Target, the autoproteolytic subunit of bacterial translesion error-prone DNA polymerase V: MKLIPVTQQSPSQYPLFSQAVPAGFPSPADDYINEFIDLNEHLIKHPSATYFLRVTGSSMIDARIHEGDLVIVDSSLEAKEGDIVIATVDGDFTIKRLQLSPAPALLPMNSRMSPIYLKEGEELAIFGVVTFIVYKAL

Starting design, an 86-residue minibinder: EGLQVNAFLDQDGKPYVNILYYDKDAGKYLFAKIKLIDVTPDEVEKLDKESKKYDFKVKIKDGRVYFYIDGKLRGEKPESQVFYFN

Predicted complex (target, then binder):
């Protein structure tokens, strides 16, 4: 029998600091860190149904989603009115806002672009719902 | 290989797979979410976590994508509803 050392770990949890600590700090210094966060656990609710996609194009700039941003997409979610989705009507991925009422449509969040309405015989194929957008500040 | 499979349950407990398939004849990748038929929720976890124990196959015929597990048809989807990319 071989024991696996406790030191064999990849750091996956990081301190999450309280924003309300400066006055009336209720406990010793390590209570500044009253939570830890694992971003994989926080951002990935359904690992088998979750995908990361790099945004291309400018169809969602009014939703503050820019080319080069990373989006986290969950295929297990049922898309609702107004959700940002990954979908197709033409075999390619597209990122749009879903409209269900008055009629199914894929809405760009860019005033210079037109909605995509279903034509006769076309069906919306929604791959998944965008749950997080990761913007690189630097 | 040319086929990756992830199995999951949606919010309503319905079984699905996401497949990534390389179609050598078309020279393109196919990505699709396919609802599974005759697969129980308990089986989905095994399909996903023990995927190497199963034989997965994809056939594309007459404008439809067919998905097989161990030689049995377990899902299908119109080709108009799948995602092609290079």

The site combined target strand residues, including Y51, F93 and F127, with loops around S48, S75 to E78 and G91, and a stretch near the N-terminus. The binder faced it with three strands, the loop after its first strand, one helix residue and its C-terminal tail.

All structures and outcomes here were computed, and none was measured in an assay. Each round changed binder residues in the working design, meaning the best so far, and was judged against it.

## Round 1: F31->Y

Under F31->Y, the predicted interface became far weaker. F31, on the binder's third strand, had rested against target Y51 and F127. Tyrosine adds only a hydroxyl, which may have been costly to bury among those rings, but the variant could not be placed reliably enough to check. F31 stayed.

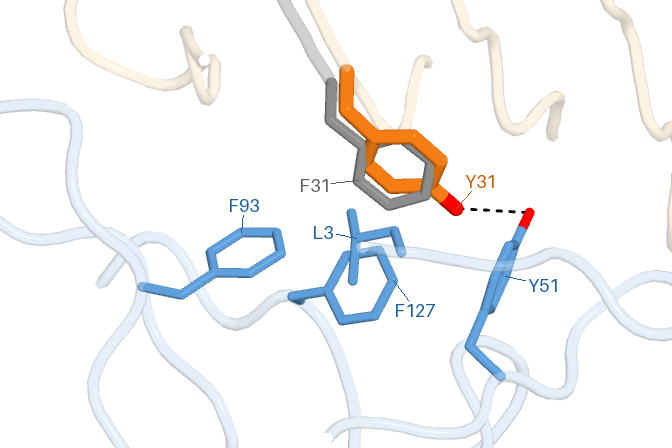
F31->Y, with the old side chain gray, the new one orange, and target L3, Y51, F93 and F127 blue. In every panel, a dashed line is a polar contact in that particular model; the discussion ignores those that don't recur across predictions.

## Round 2: F83->A

F83->A gave a better predicted binder. This tail position touched target F93 both before and after, so a methyl group was enough to keep the contact. Possibly the large ring had made it harder for the tail to settle against the target. A83 entered the working design.

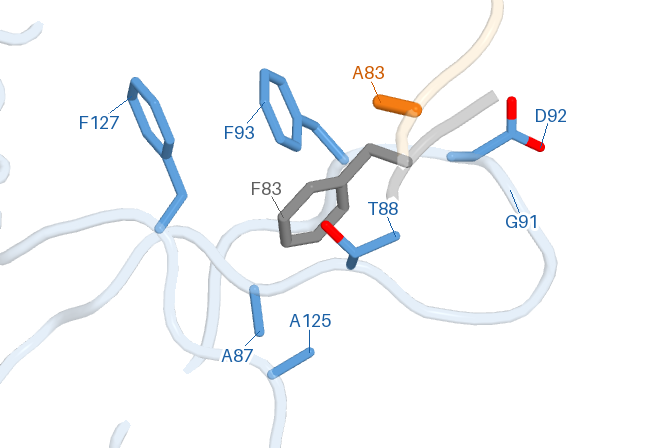
F83->A beside target T88, G91, D92 and F93.

## Round 3: F31->Y + A83->T

With F31->Y + A83->T, the modelled complex was far less stable. F31 had contacted target Y51, F93 and F127, and A83 had shared F93, but no trustworthy arrangement emerged for the variant. Tyrosine had already done comparable damage alone, so this said little about threonine. Neither change was kept.

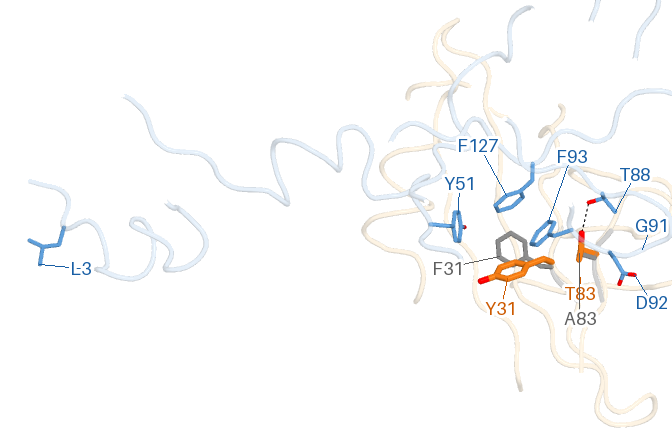
F31->Y + A83->T near target Y51, T88, F93 and F127.

## Round 4: D12->N + F31->L

D12->N + F31->L made the binder a tighter predicted partner. In the binder's loop, D12 had put a negative charge near target E78, whereas neutral N12 hydrogen-bonded to it. L31 kept the contacts with target Y51, F93 and F127 and also reached L3, although binder N18 lost its hydrogen bond to Y51.

Both relief of repulsion and a better hydrophobic fit were plausible, and the pairing left the credit undecided. Both changes were carried forward.

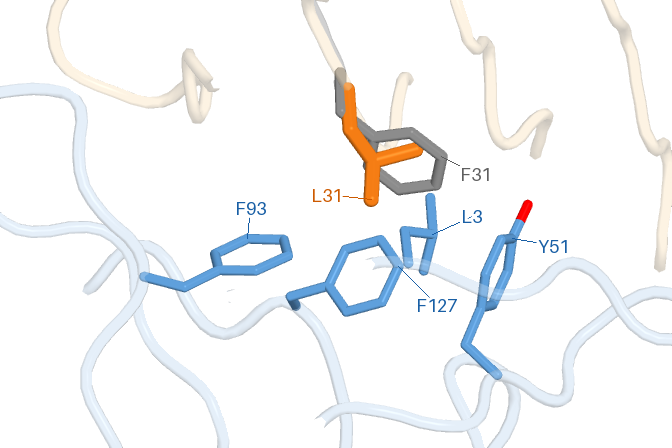
F31->L among target L3, Y51, F93 and F127.

## Round 5: Y84->A

After Y84->A, predicted recognition of the target improved. This tail residue made a main-chain hydrogen bond to the backbone of target G91 with either side chain, so the ring was unnecessary for that bond. Binder Q81 lost a backbone hydrogen bond to target T88, and the contacts did not explain the gain. A84 was kept.

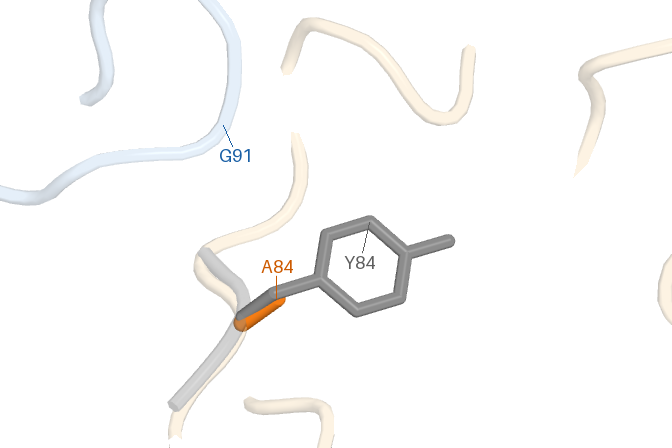
Y84->A next to target G91.

## Round 6: L31->N

The computed interface weakened under L31->N. Leucine had lain against target Y51, F93 and F127, while asparagine retained only F93. Binder F85 also lost touch with F93, and binder N6 gained a hydrogen bond to Y51. Since the two side chains are similar in size, the likely problem was a polar amide on an aromatic patch. L31 stayed.

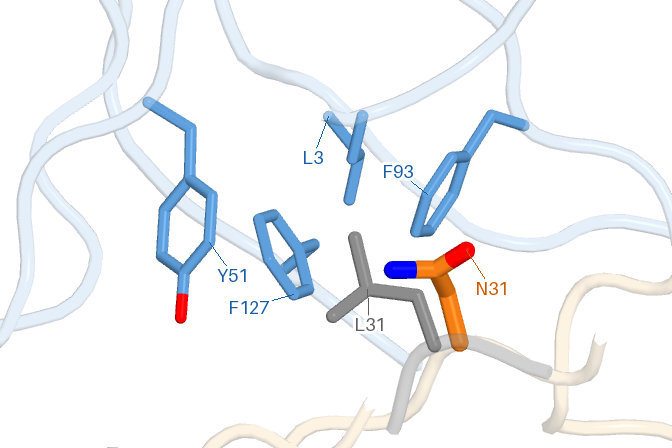
L31->N facing target L3, Y51, F93 and F127.

## Round 7: Q11->E + A83->M

Q11->E + A83->M was predicted to make a worse binder. E11 preserved the loop's hydrogen bonds to the backbones of target S76 and E78, but now pressed against E78, itself acidic. M83 reached target F127 as well as F93, while binder F85 lost its F93 contact. Charge repulsion, crowding in the tail or both could have been responsible, and the pair was dropped.

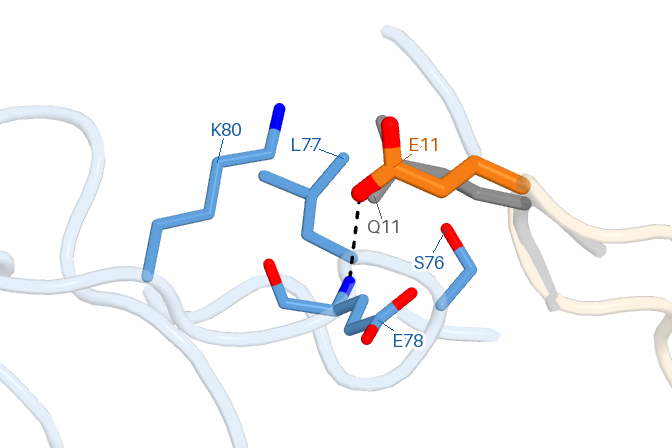
Q11->E alongside target S76, L77, E78 and K80.

## Round 8: F85->Y

With F85->Y built in, the target had a tighter modelled partner. F85 had leaned on target F93. Y85 instead lay against target K2 and L3 and hydrogen-bonded to the L3 backbone. Binder A83 added contacts with target T88 and D92, although binder S80 lost a backbone bond to G91.

The hydroxyl probably gave the tail an anchor on the target's N-terminal stretch that phenylalanine could not offer. Y85 joined the working design.

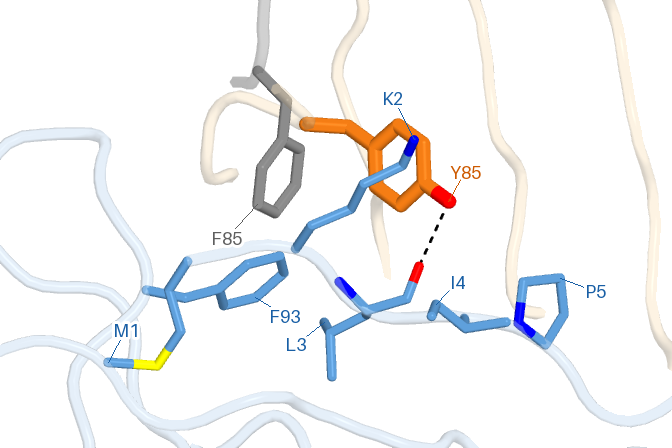
F85->Y with target K2, L3, I4, P5 and F93.

## Round 9: K33->G

Predicted recognition deteriorated sharply with K33->G. From the third strand, K33 had lain along target S75 and F127 and hydrogen-bonded to both backbones. Glycine has no side chain to do either job and tends to destabilize strands, which may be why no dependable binding geometry was found. K33 stayed.

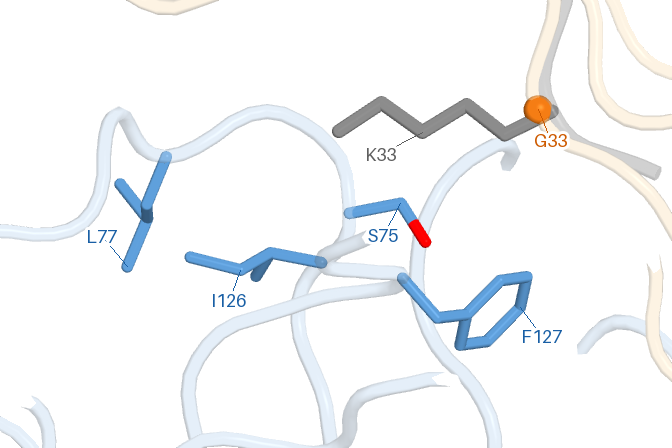
K33->G near target S75, L77, I126 and F127.

## Round 10: L31->P

Under L31->P, the modelled interface became much weaker. Proline still touched target L3 and F93 but lost Y51 and F127, and the binder shifted. Its N6 and L20 picked up target P5 and L3, respectively, while A83 left target T88. Proline lacks a backbone NH and probably distorted the third strand. The change was discarded.

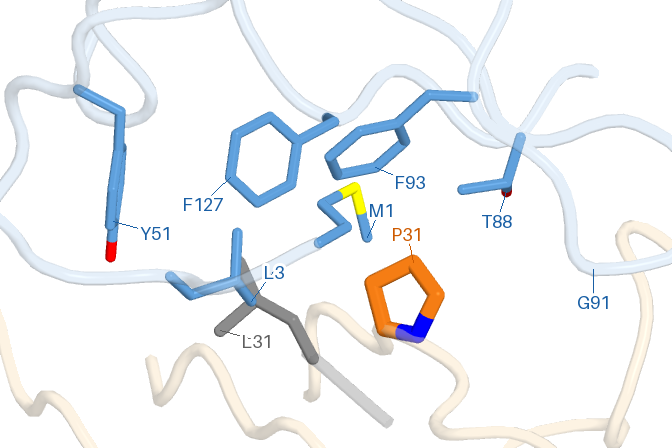
L31->P amid target L3, Y51, F93 and F127.

## Round 11: D48->L + V82->N

D48->L + V82->N yielded a far worse predicted binder. On the binder's helix, D48 had hydrogen-bonded to target S48, which leucine could only rest against. In the tail, N82 grazed target T88 and G91 much as valine had. Binder Q81 gained a backbone bond to T88 as A83 lost contact with it. The missing helix bond or a resettled tail could have mattered, and neither change was kept.

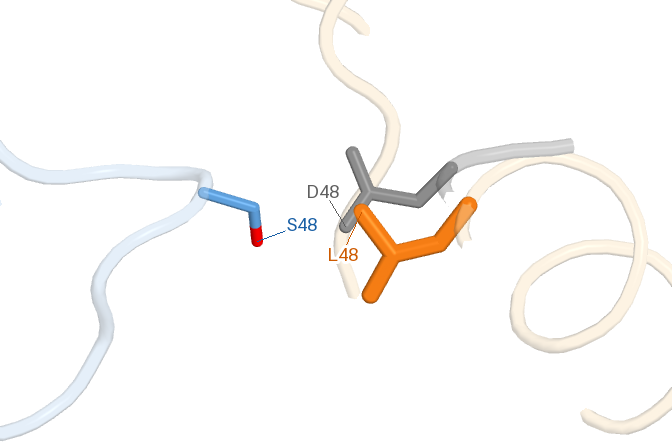
Binder D48->L opposite target S48.

## Round 12: K33->H

Once the binder acquired K33->H, the computed complex was less stable. Histidine still touched target S75 and F127 but bonded to neither backbone, and a new backbone bond from binder Q81 to target T88 did not compensate. Alongside the glycine result, this suggested that both lysine's packing and its long reach to backbone carbonyls counted. K33 was retained.

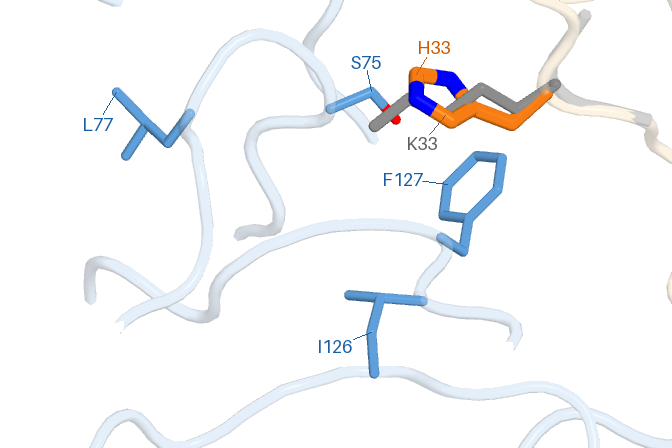
K33->H beside target S75, L77, I126 and F127.

## Round 13: N6->S

N6->S left predicted binding about the same. On the first strand, N6 had only brushed target S48 and Y51, and serine brushed S48 alone. There was apparently little to lose by swapping small polar residues at this fringe position. The working design kept N6.

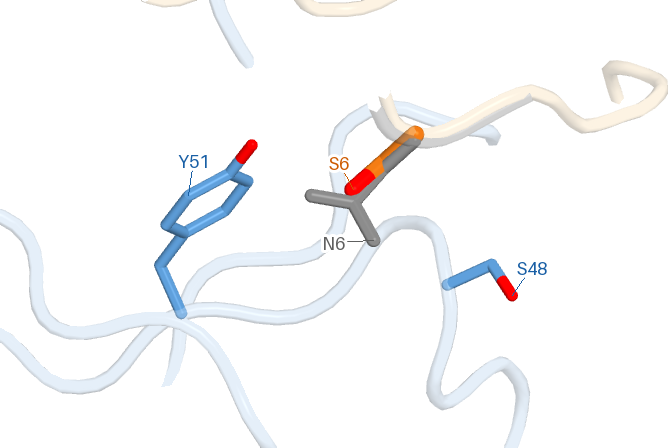
N6->S near target S48 and Y51.

## Round 14: V82->T

With V82->T, modelled recognition fell steeply. Valine had made only glancing contact with target T88 and G91, and threonine did likewise, adding D92. Elsewhere, binder L31 lost target Y51 and A83 lost T88, while Q81 gained a backbone bond to T88.

The residue's own contacts did not explain so large a drop. Since N82 had accompanied the same rearrangement around T88, a nonpolar side chain here may help position the tail. V82 stayed.

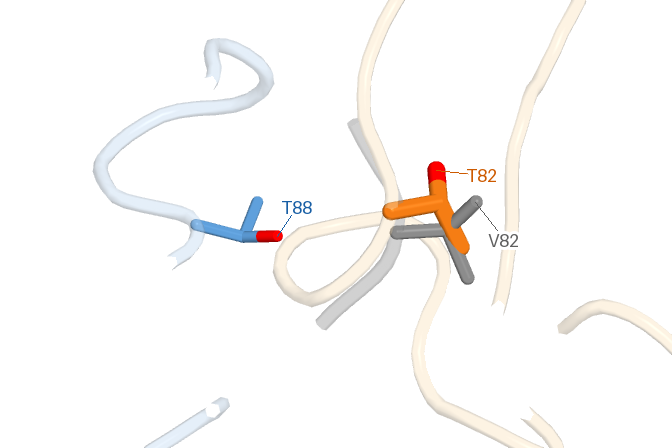
V82->T next to target T88.

## Round 15: A7->Q

A7->Q greatly weakened the predicted interface. A7, on the first strand, had scarcely reached target S48, and the variant had no reliable placement. Glutamine may have been too large for the binder's own packing, though the contacts could not establish that. A7 remained.

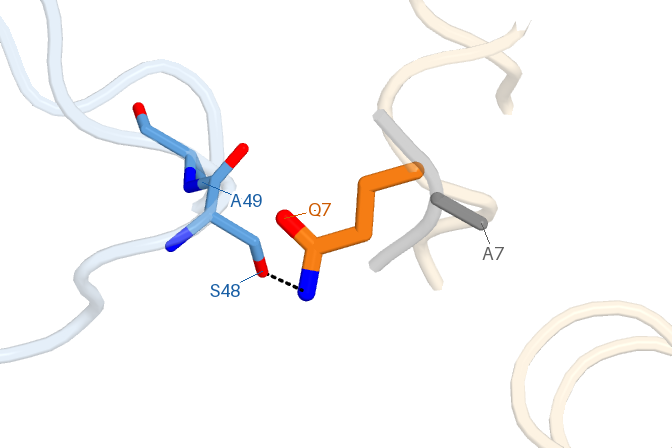
A7->Q by target S48 and A49.

## Round 16: L9->H + N18->E

L9->H + N18->E came out as a far worse binder in the prediction. L9, on the first strand, had only skimmed target S76. N18, on the second, had hydrogen-bonded to target Y51 and S75 and sat against Y51 and F127. The variant's position was too uncertain to read contacts from. Burying a charge at 18 was one plausible cause, and disturbing the fold at 9 another. Both changes were dropped.

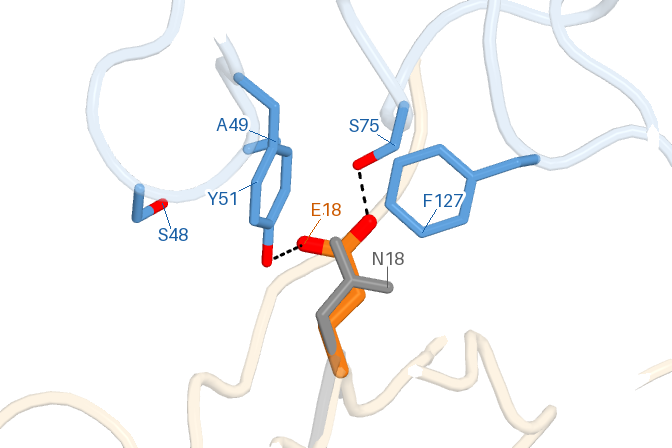
N18->E facing target Y51, S75 and F127.

## Round 17: D10->A + N18->H

The modelled complex was less stable with D10->A + N18->H. On the first strand, A10 still touched target S76. H18 kept asparagine's partners and added target A49. Binder K33 and Q81 gained hydrogen bonds to target S75 and T88, respectively, but Q11 lost both its packing and its hydrogen bond with target E78. That loss in the loop may have outweighed the gains, though neither change could be singled out. The pair was not kept.

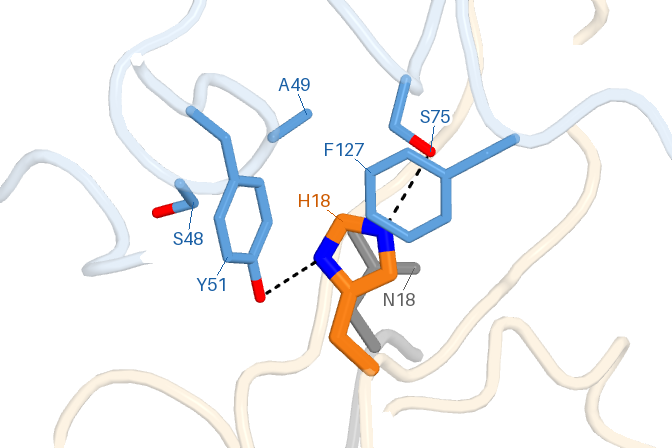
N18->H among target A49, Y51, S75 and F127.

## Round 18: A83->Q

A83->Q made the binder a much looser predicted partner. Alanine had nestled against target T88, D92 and F93. Glutamine gave up T88 and hydrogen-bonded to the backbones of G91 and F93. As with phenylalanine earlier, size was the likely problem, and extra hydrogen bonds need not repay a poorer fit. A83 stayed.

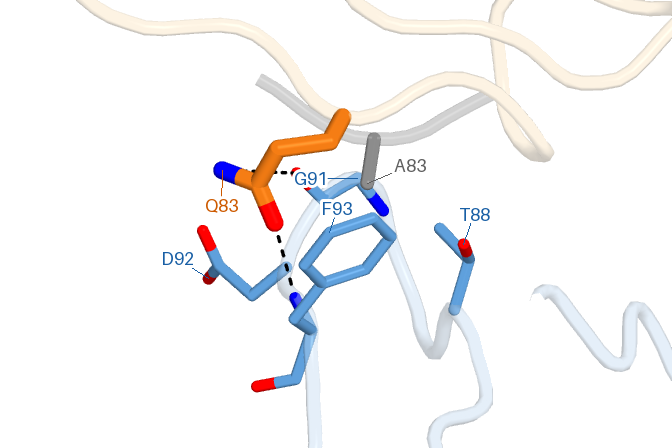
A83->Q against target T88, G91, D92 and F93.

## Round 19: N18->S + D48->P

Following N18->S + D48->P, computed recognition deteriorated badly. The shorter S18 held on to target Y51 but lost S75 and F127. P48 lost the bond to target S48 and made no lasting contact, while binder A83 came away from target T88 and D92. Proline may also have disturbed the helix, but the two effects could not be separated. Neither change was carried forward.

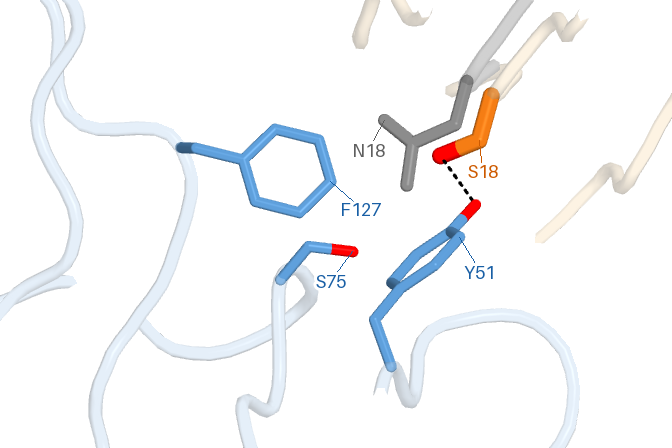
N18->S with target Y51, S75 and F127.

## The overall best

The best design carried D12->N + F31->L + F83->A + Y84->A + F85->Y. It ranked far above the start, with a confidently predicted interface.

Its sequence: EGLQVNAFLDQNGKPYVNILYYDKDAGKYLLAKIKLIDVTPDEVEKLDKESKKYDFKVKIKDGRVYFYIDGKLRGEKPESQVAAYN

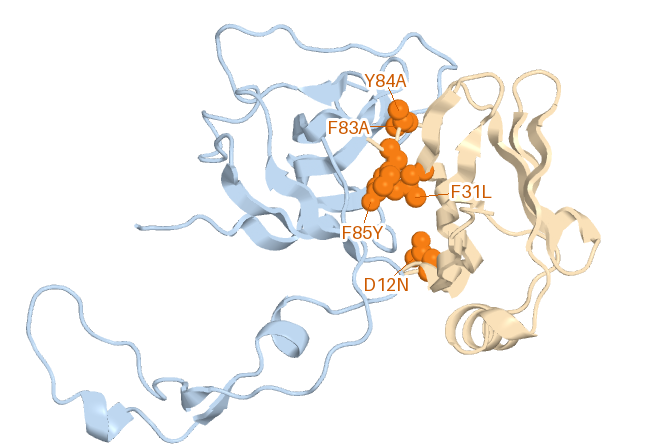
The final complex, with the target pale blue, the binder pale orange and side chains that differ from the start as orange spheres.

For this target, the predictions favored a nonpolar side chain at binder position 31, leucine in the best design, against target Y51, F93 and F127. Beside it they favored lysine at 33, long enough to bond to the target backbone at S75 and F127. The best design also had F8 against the target's S48 and S75 loops, neutral Q11 and N12 by target E78, N18 bonded to target Y51 and S75, and D48 bonded to target S48, although none of these was tested alone.

In the tail, the predictions favored valine at 82, alanines at 83 and 84 against the target's G91 to F93 stretch, and tyrosine at 85 to reach the backbone of target L3. They argued against polar groups or proline at 31, shorter residues at 33, bulk at 7 and 83, and polarity at 82, even though 7 and 82 hardly touched the target.